# A helical minibinder against a ComFB family protein

The target is a late competence development protein of the ComFB family, from Bacillota.

Target sequence: MPGYQNVMELLVEQMYSSVVSTLDCCACPLCKADIMAYALNQLPPKYVALREGEAYPKLFILQKEYRTRVAAALVHAAAVVRENPRHGPEDYVAPGK

Starting minibinder, 63 residues: SEYRRFAFELIEKAKRGEDLRELAEKIFEETDGEMNSLYVIVAMYASEDAKKRVFDVLDDVLQ

The predicted pose of the binder on its target:
């Protein structure tokens, strides 16, 4: 069965994983989800239709095109999540230290 | 990490109107091309004019 996917999710996830320690924000699963969701809502969706098992061949091009926007979206998202915690400080997870 | 030092060096050179290419190439080599944290820090702290200059050169060396 053919499917579809918002490949912006892949771009944001890849950037988040590489910069999580730089974002100065809690790295727990809830905060990660909040950051990802907030960032994705600031970015245009990029839905693609794919055959079963097909990888999106232009992902490298999109990574280059959106790098600065994804970085900015993550910075903004991290600031919002930091200022609006959904858990107490006892649940804080330091990003990579 | 060294990313903050690298980012602020680029930002300050950009503010002084200096050529960024040599510094950016050195940073690319030092980071083994892993420059996403640089983009994040520049996005956090640079003015819009400095940001444009720094991102342009970083994009160029990543080619």
């Amino acid at each position: 069965m053919p499917g579809y996917q918002n490949v912006m999710e892949l771009l944001v996830e890849q950037m988040y994983s590489s910069v999580v320690s730089t974002l100065d924000c809690c790295a727990c699963p809830l905060c990660k989800a909040d950051i990802m969701a907030y960032a994705l809502n600031q970015l245009p969706p990029k839905y693609v239709a794919l055959r079963e098992g097909e990888a999106y061949p232009k992902l490298f091009i999109l990574q280059k095109e959106y790098r600065t926007r994804v970085a900015a979206a993550l910075v903004h998202a991290a600031a919002v999540v930091r200022e609006n915690p959904r858990h107490g400080p006892e649940d804080y997870v330091a990003p990579g230290k | 990490s060294e990313y903050r030092r690298f980012a602020f060096e680029l930002i300050e050179k950009a503010k002084r109107g200096e050529d960024l290419r040599e510094l950016a190439e050195k940073i690319f080599e030092e980071t083994d091309g892993e420059m996403n944290s640089l983009y994040v820090i520049v996005a956090m702290y640079a003015s819009e004019d400095a940001k444009k200059r720094v991102f342009d050169v970083l994009d160029d060396v990543l080619q």

The site spans two helical stretches of the target. One runs from Gln14 to Thr22, with Leu23 in the following loop, and the other from Lys64 to Val75. The binder faces them with helices 3 and 4. All structures and binding effects described here are predicted by computation, and none is measured. Each round mutates the parent sequence, meaning the best design so far, and every mutation is in the binder.

## Helices 3 and 4 across the site

Round 1 pairs Asn36Gln with Ala43Glu in helix 3. Asn36 rests against target Met15 and hydrogen-bonds to Ser18, while Ala43 grazes target Ala72 and Val75. The variant's predicted affinity for the target decreases sharply, and no reliable binding pose emerges. A carboxylate beside nonpolar side chains is a plausible cause, as is the longer amide at 36.

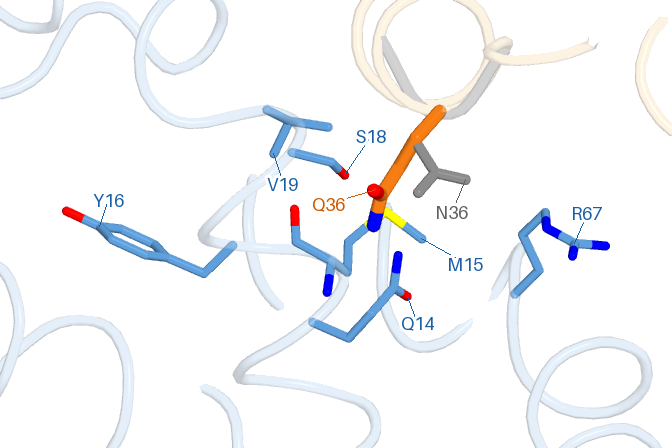
Asn36Gln overlaid on the parent pose, with the old side chain gray, the new one orange, and target residues including Met15, Ser18 and Arg67 blue. These views use one predicted model apiece and draw its polar contacts as dashes; the description keeps to bonds found in a majority of the models.

Round 2 makes Met44Lys and Phe55Thr. Met44 lies against target Leu23 and Val75, and Phe55, in helix 4, against target Thr68. With these mutations, the binder's predicted hold on the target tightens, and the variant becomes the parent sequence. Both new residues keep the same partners. Binder Val40 exchanges target Thr22 for Met15, Ser18 and Leu23, while the hydrogen bonds to target Ser18 and Thr22 disappear. Lysine may lay its hydrocarbon stem on the nonpolar patch with its charge in water, though either mutation could drive the gain.

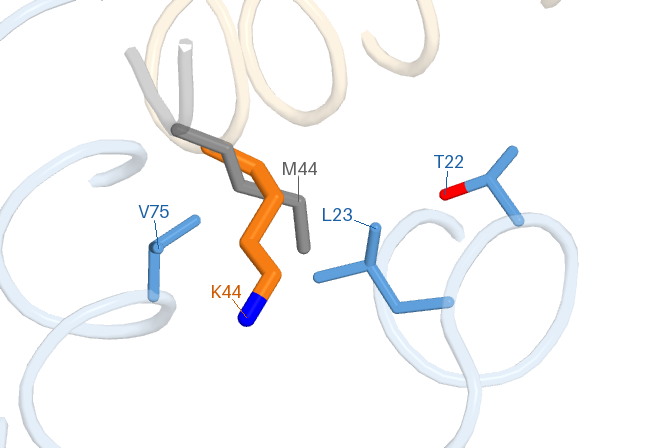
Met44Lys beside target Thr22, Leu23 and Val75.

Round 3 combines Tyr39Gly, Val40Leu, Ile41Ala and Lys44Arg. Tyr39 contacts target Arg67 and Thr68, and Val40 sits among target Met15, Ser18, Val19 and Leu23. Ile41 meets target Thr22, and Lys44 target Leu23 and Val75. The variant's modelled engagement likely fades severely, leaving no dependable pose. Glycine and alanine remove packing surface, and leucine may crowd the centre of the site.

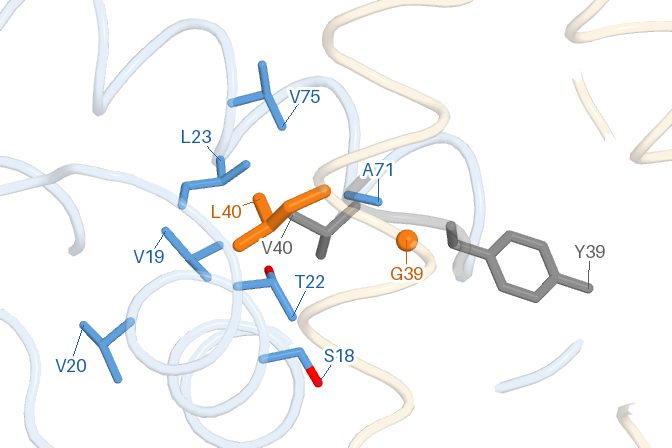
Val40Leu and Tyr39Gly overlaid on the parent pose, near target Val19, Leu23, Ala71 and Val75.

Round 4 puts Asp59Tyr and Leu62Met in helix 4. Asp59 skims target Thr68, and Leu62 leans on target Arg67. Predicted affinity decreases steeply, and the binder cannot be placed with confidence. The ring may be too bulky, or flexible methionine may support the arginine less well.

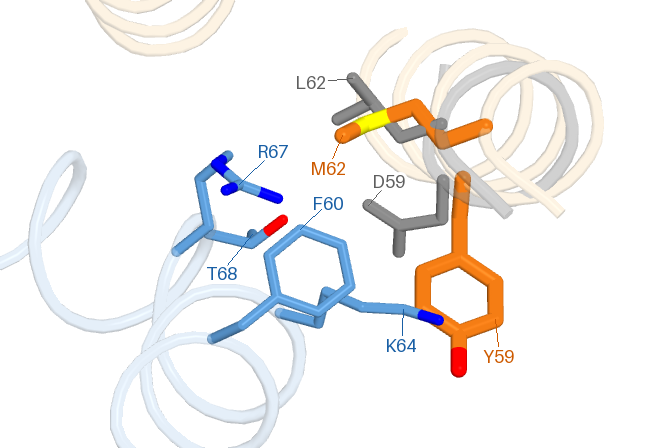
Asp59Tyr and Leu62Met overlaid on the parent pose, with target Phe60, Lys64, Arg67 and Thr68.

## Around target Met15, Ser18 and Arg67

Round 5 tries Arg4Gln and Asn36Lys. Arg4, in helix 1, just reaches target Thr22. In the parent sequence, Asn36 touches target Met15 and hydrogen-bonds to Arg67. The computed hold loosens greatly, with no settled pose. Lysine cannot accept a hydrogen bond from arginine and probably repels it.

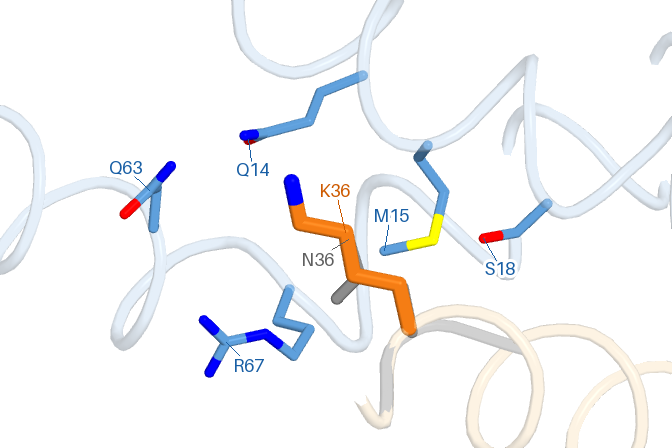
Asn36Lys overlaid on the parent pose, near target Met15, Ser18 and Arg67.

Round 6 introduces Ser37His, Tyr39Glu, Ala43Val and Gln63Tyr. Ser37 brushes target Ser18, Ser21 and Thr22, and Tyr39 covers target Arg67 and Thr68. Ala43 meets target Val75, and binder Gln63 meets target Lys64. Predicted engagement likely remains steady, so the parent sequence stays.

His37 contacts target Ser18 and hydrogen-bonds to Ser21. Glu39 forms a salt bridge with target Arg67 and a hydrogen bond to Thr68. Val43 reaches target Ala71 and Ala72, and Tyr63 lies against target Phe60, Gln63, Lys64 and Arg67. These additions may only offset the lost ring at 39 and the cost of taking polar groups out of water.

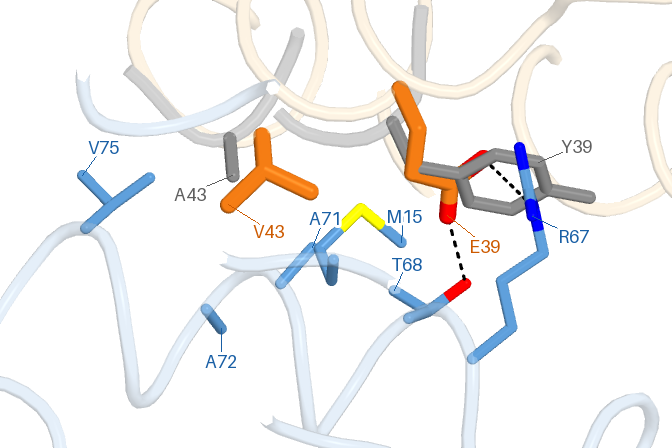
Tyr39Glu and Ala43Val with target Arg67, Thr68, Ala71, Ala72 and Val75.

Round 7 makes Arg4Leu and Val40Glu. Arg4 lies at the fringe by target Thr22, whereas Val40 nestles among target Met15, Ser18, Val19 and Leu23. Computed affinity decreases drastically, and no credible complex forms. Burying a charge among mostly nonpolar neighbours is the likelier cause.

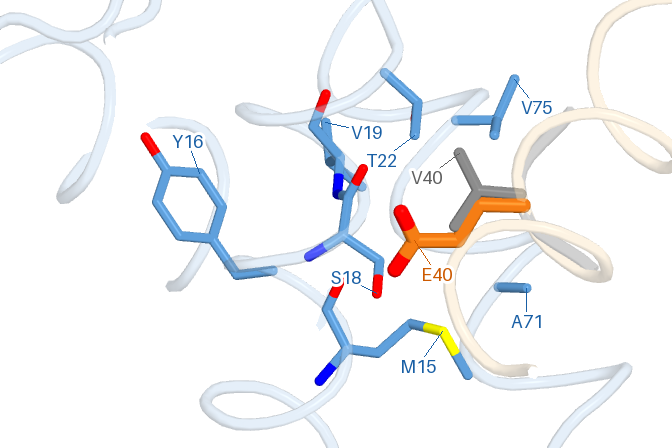
Val40Glu overlaid on the parent pose, among target Met15, Ser18, Val19 and Ala71.

## Toward target Leu23, Thr68 and Ala72

Round 8 combines Val40Leu, Lys44Asp, Tyr45Glu and Leu62Met. Val40 and Lys44 both contact target Leu23, which Tyr45 only grazes, and Leu62 meets target Arg67. The predicted hold loosens dramatically, and the pose becomes uncertain. Aspartate lacks the long stem that lysine and methionine share, which may matter here. Val40Leu and Leu62Met also recur from earlier losses, again with other mutations.

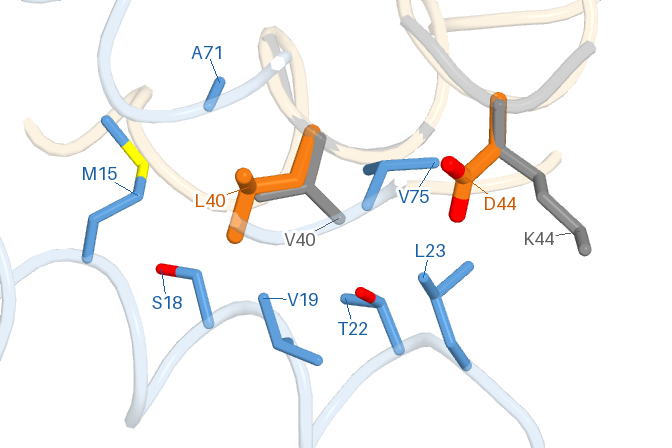
Val40Leu and Lys44Asp overlaid on the parent pose, with target Met15, Val19, Leu23 and Val75.

Round 9 pairs Lys15Glu with the reversion Thr55Phe. Binder Lys15 has no lasting target contact, and Thr55 touches target Thr68. Modelled engagement likely remains steady, and the parent sequence is kept. Glu15 makes no lasting contact either, and Phe55 meets the same threonine. Position 55 seems permissive, which suggests, without isolating it, that Met44Lys matters more in round 2.

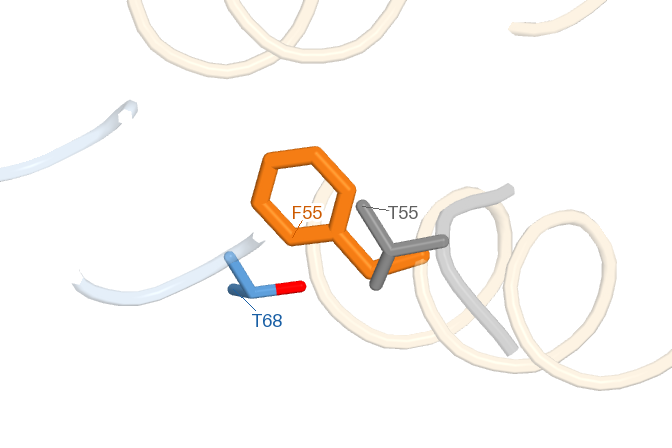
Thr55Phe beside target Thr68.

Round 10 brings Arg4His, Ser37Met, Tyr39Trp and Lys51Arg. Tyr39 rests on target Arg67 and Thr68. The others make glancing contacts: Arg4 with target Thr22, Ser37 with target Ser18, Ser21 and Thr22, and Lys51 with target Ala72. Predicted affinity decreases heavily, without a trustworthy pose. The larger side chains at 37 and 39 may keep helix 3 from seating.

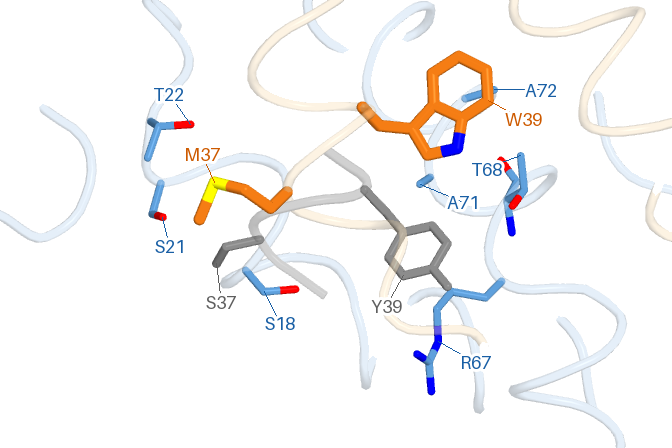
Tyr39Trp and Ser37Met with target Ser18, Ser21, Thr22, Arg67 and Thr68.

Round 11 tests Lys51Gln alone, where the helix 4 lysine skims target Ala72. With Lys51Gln, the computed hold loosens, and the mutation is dropped. Gln51 makes only a faint contact with target Thr68. Such marginal contacts do not explain the loss.

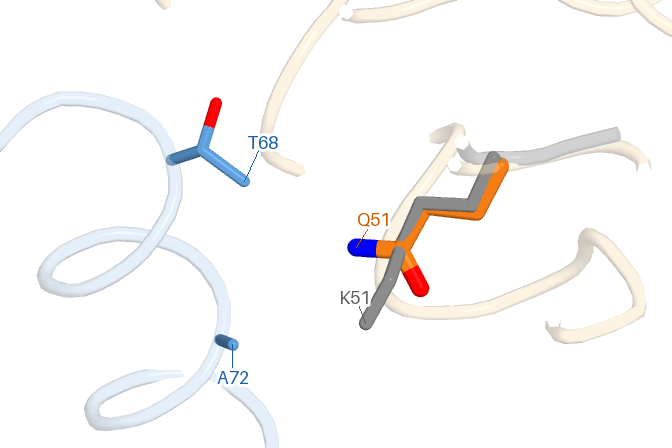
Lys51Gln near target Thr68 and Ala72.

## Along the binding face of helix 3

Round 12 tests Ser37Pro alone. Ser37 lightly touches target Ser18, Ser21 and Thr22. The variant's predicted engagement likely intensifies, and it becomes the parent sequence. Pro37 settles against target Ser18. Proline is often accepted in a helix's first turn, and here its compact ring may add packing while steadying the backbone near the start of helix 3.

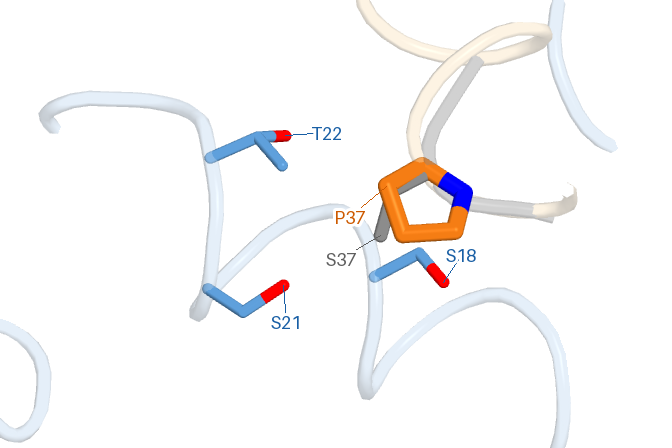
Ser37Pro beside target Ser18, Ser21 and Thr22.

Round 13 makes Asn36Ala and Leu62Glu. Asn36 touches target Met15 and hydrogen-bonds to target Arg67, which Leu62 also contacts. Modelled affinity decreases sharply, with no well-defined complex. Removing both polar and nonpolar support for the arginine probably costs more than a nearby negative charge can return.

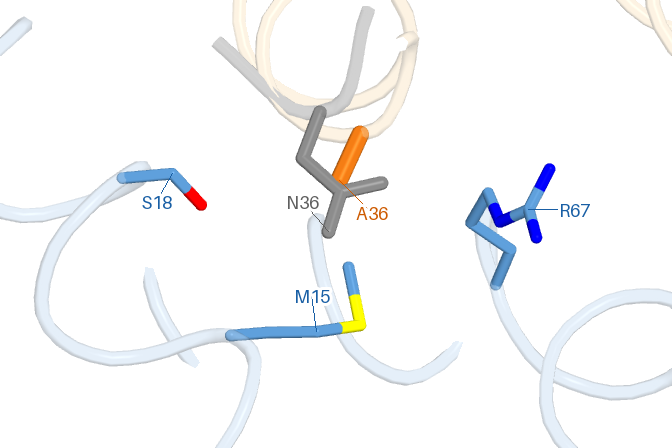
Asn36Ala with target Met15, Ser18 and Arg67.

Round 14 combines Tyr39Asp, Ala43Val, Leu62Tyr and Gln63Glu. Tyr39 and Leu62 lie against target Arg67, Ala43 against target Ala72 and Val75, and binder Gln63 against target Lys64. The predicted hold loosens severely, and placement is unreliable. Since Val43 is tolerated in round 6, suspicion falls on the others. Aspartate may be too short to bond as glutamate does at 39, or tyrosine too large at 62.

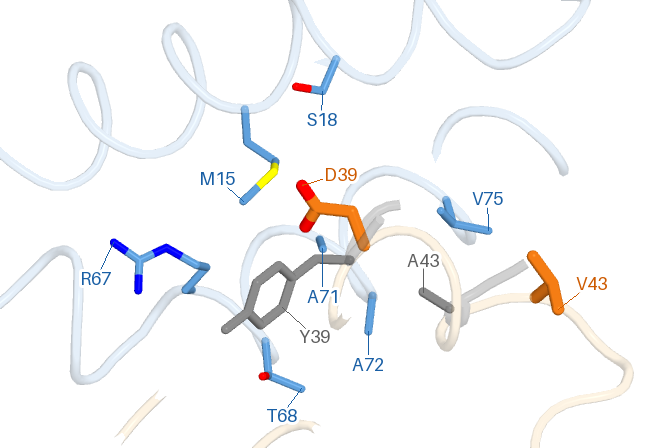
Tyr39Asp and Ala43Val overlaid on the parent pose, with target Arg67, Thr68, Ala72 and Val75.

Round 15 introduces Asn36Thr, Pro37Ser, Ile41Leu and Lys51Trp. Asn36 contacts target Met15 and Arg67, Pro37 target Ser18, and Ile41 target Thr22, while Lys51 grazes target Ala72. Computed engagement likely fades greatly, and the binder adopts a different pose. Thr36 moves to target Ala71, Ser37 and Leu41 lack steady partners, and Trp51 lies on target Val75, His76 and Ala79. The tryptophan's new patch apparently cannot replace the contacts lost along the other target helix.

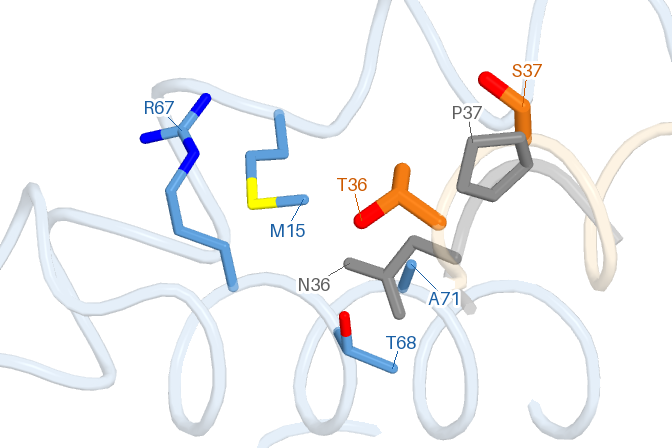
Asn36Thr and Pro37Ser, with the old binder overlaid on the new pose, near target Met15, Arg67, Thr68 and Ala71.

Round 16 pairs Asn36Asp with Lys44Gln. Asn36 spans target Met15 and Arg67, and Lys44 spans target Leu23 and Val75. Predicted affinity decreases steeply. Asp36 keeps target Met15, hydrogen-bonds to Ser18 and forms a salt bridge with Arg67, but Gln44 loses target Leu23. Pro37 shifts from target Ser18 to Val19, and Val40 from target Met15 and Ser18 to Thr22 and Ala71. The altered packing, or the cost of partly burying aspartate, may outweigh the salt bridge.

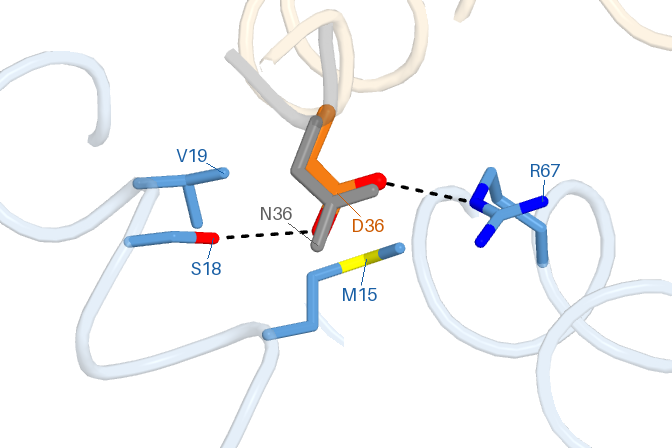
Asn36Asp with target Met15, Ser18, Val19 and Arg67.

Round 17 makes Lys26Arg, Ala43Phe, Lys44Gln and Arg53Lys. Lys26 and Arg53 have no persistent target contacts. Ala43 faces target Ala72 and Val75, and Lys44 faces target Leu23 and Val75. The modelled hold loosens drastically, leaving no convincing pose. Phenylalanine may overfill the space at 43, although Lys44Gln, shared with round 16, could also be responsible.

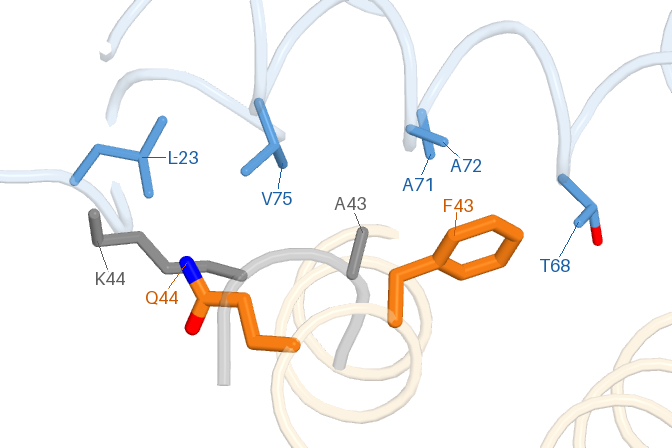
Ala43Phe and Lys44Gln with target Leu23, Ala71, Ala72 and Val75.

Round 18 makes Glu9Met, Ala43Ile, Ala46Gly and Lys52Gln. Of the old residues, only Ala43 steadily touches the target, at Ala72 and Val75. Predicted engagement likely intensifies, and all four mutations enter the parent sequence. Ile43 keeps those partners and adds target Ala71, while the other three still lack steady contacts. Better filling of this nonpolar patch is a reasonable inference, but indirect effects, such as glycine relaxing the loop after helix 3, cannot be excluded.

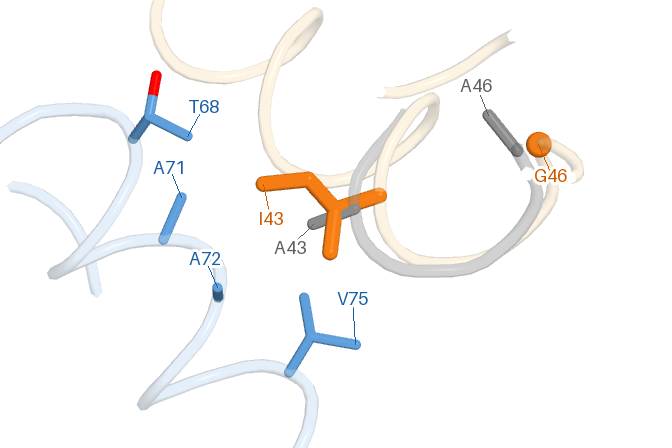
Ala43Ile and Ala46Gly with target Thr68, Ala71, Ala72 and Val75.

Round 19 pairs Pro37Leu with Asp59Asn. Pro37 rests on target Ser18, and Asp59 brushes target Thr68. Computed affinity decreases greatly, with no secure pose, so the parent sequence stands. Leucine gives up proline's backbone constraint and may fit the polar surface poorly. Losing the charge at 59, as in round 4, could contribute too.

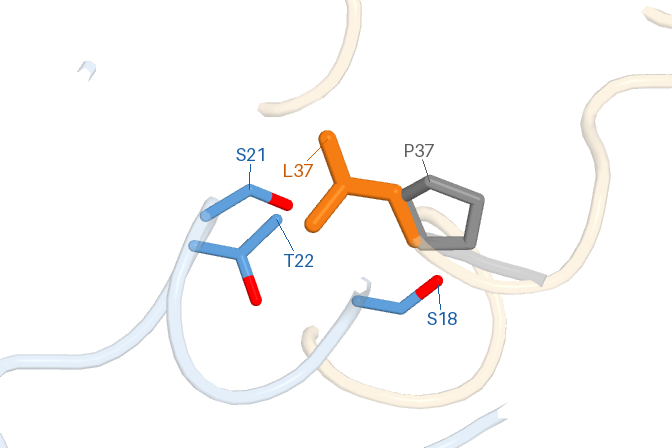
Pro37Leu overlaid on the parent pose, beside target Ser18, Ser21 and Thr22.

## The whole interface

The best design is the round 18 variant: SEYRRFAFMLIEKAKRGEDLRELAEKIFEETDGEMNPLYVIVIKYGSEDAKQRVTDVLDDVLQ

It carries Glu9Met, Ser37Pro, Ala43Ile, Met44Lys, Ala46Gly, Lys52Gln and Phe55Thr, and is predicted to bind far better than the start. Its confidently modelled interface includes hydrogen bonds at the edges, from binder Arg4 to the backbone of target Thr22 and from the backbone of binder Gln63 to target Lys64.

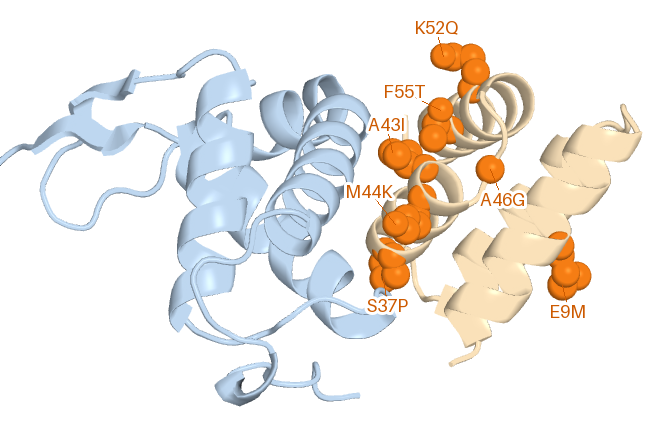
The final complex, with the target pale blue, the binder pale orange and the side chains that differ from the start as orange spheres.

The predictions favor an interface carried by helix 3, with medium-sized nonpolar side chains at its centre: Val40 against target Met15, Ser18, Val19 and Leu23, Ile41 against target Thr22, and Ile43 against target Ala71, Ala72 and Val75. On either side, they favor a long-stemmed Lys44 across target Leu23 and Val75, and a compact, rigid Pro37 on target Ser18, the only gain traced to a single mutation.

Around target Arg67, they favor a short neutral amide at binder position 36, tyrosine at 39 and leucine at 62, although glutamate at 39 is tolerated in one combination. Position 55 accepts threonine or phenylalanine, and lysine is preferred to glutamine at 51.

The predictions argue against charge at 36, 40 or 43, leucine at 40, an aromatic ring at 43, shorter polar residues at 44, and replacing Asp59 or Leu62. These cautions come from combined mutations, so each is tentative. Neither variant that gains a salt bridge to target Arg67 improves predicted binding, which suggests keeping the close fit of helix 3 ahead of adding polar bonds.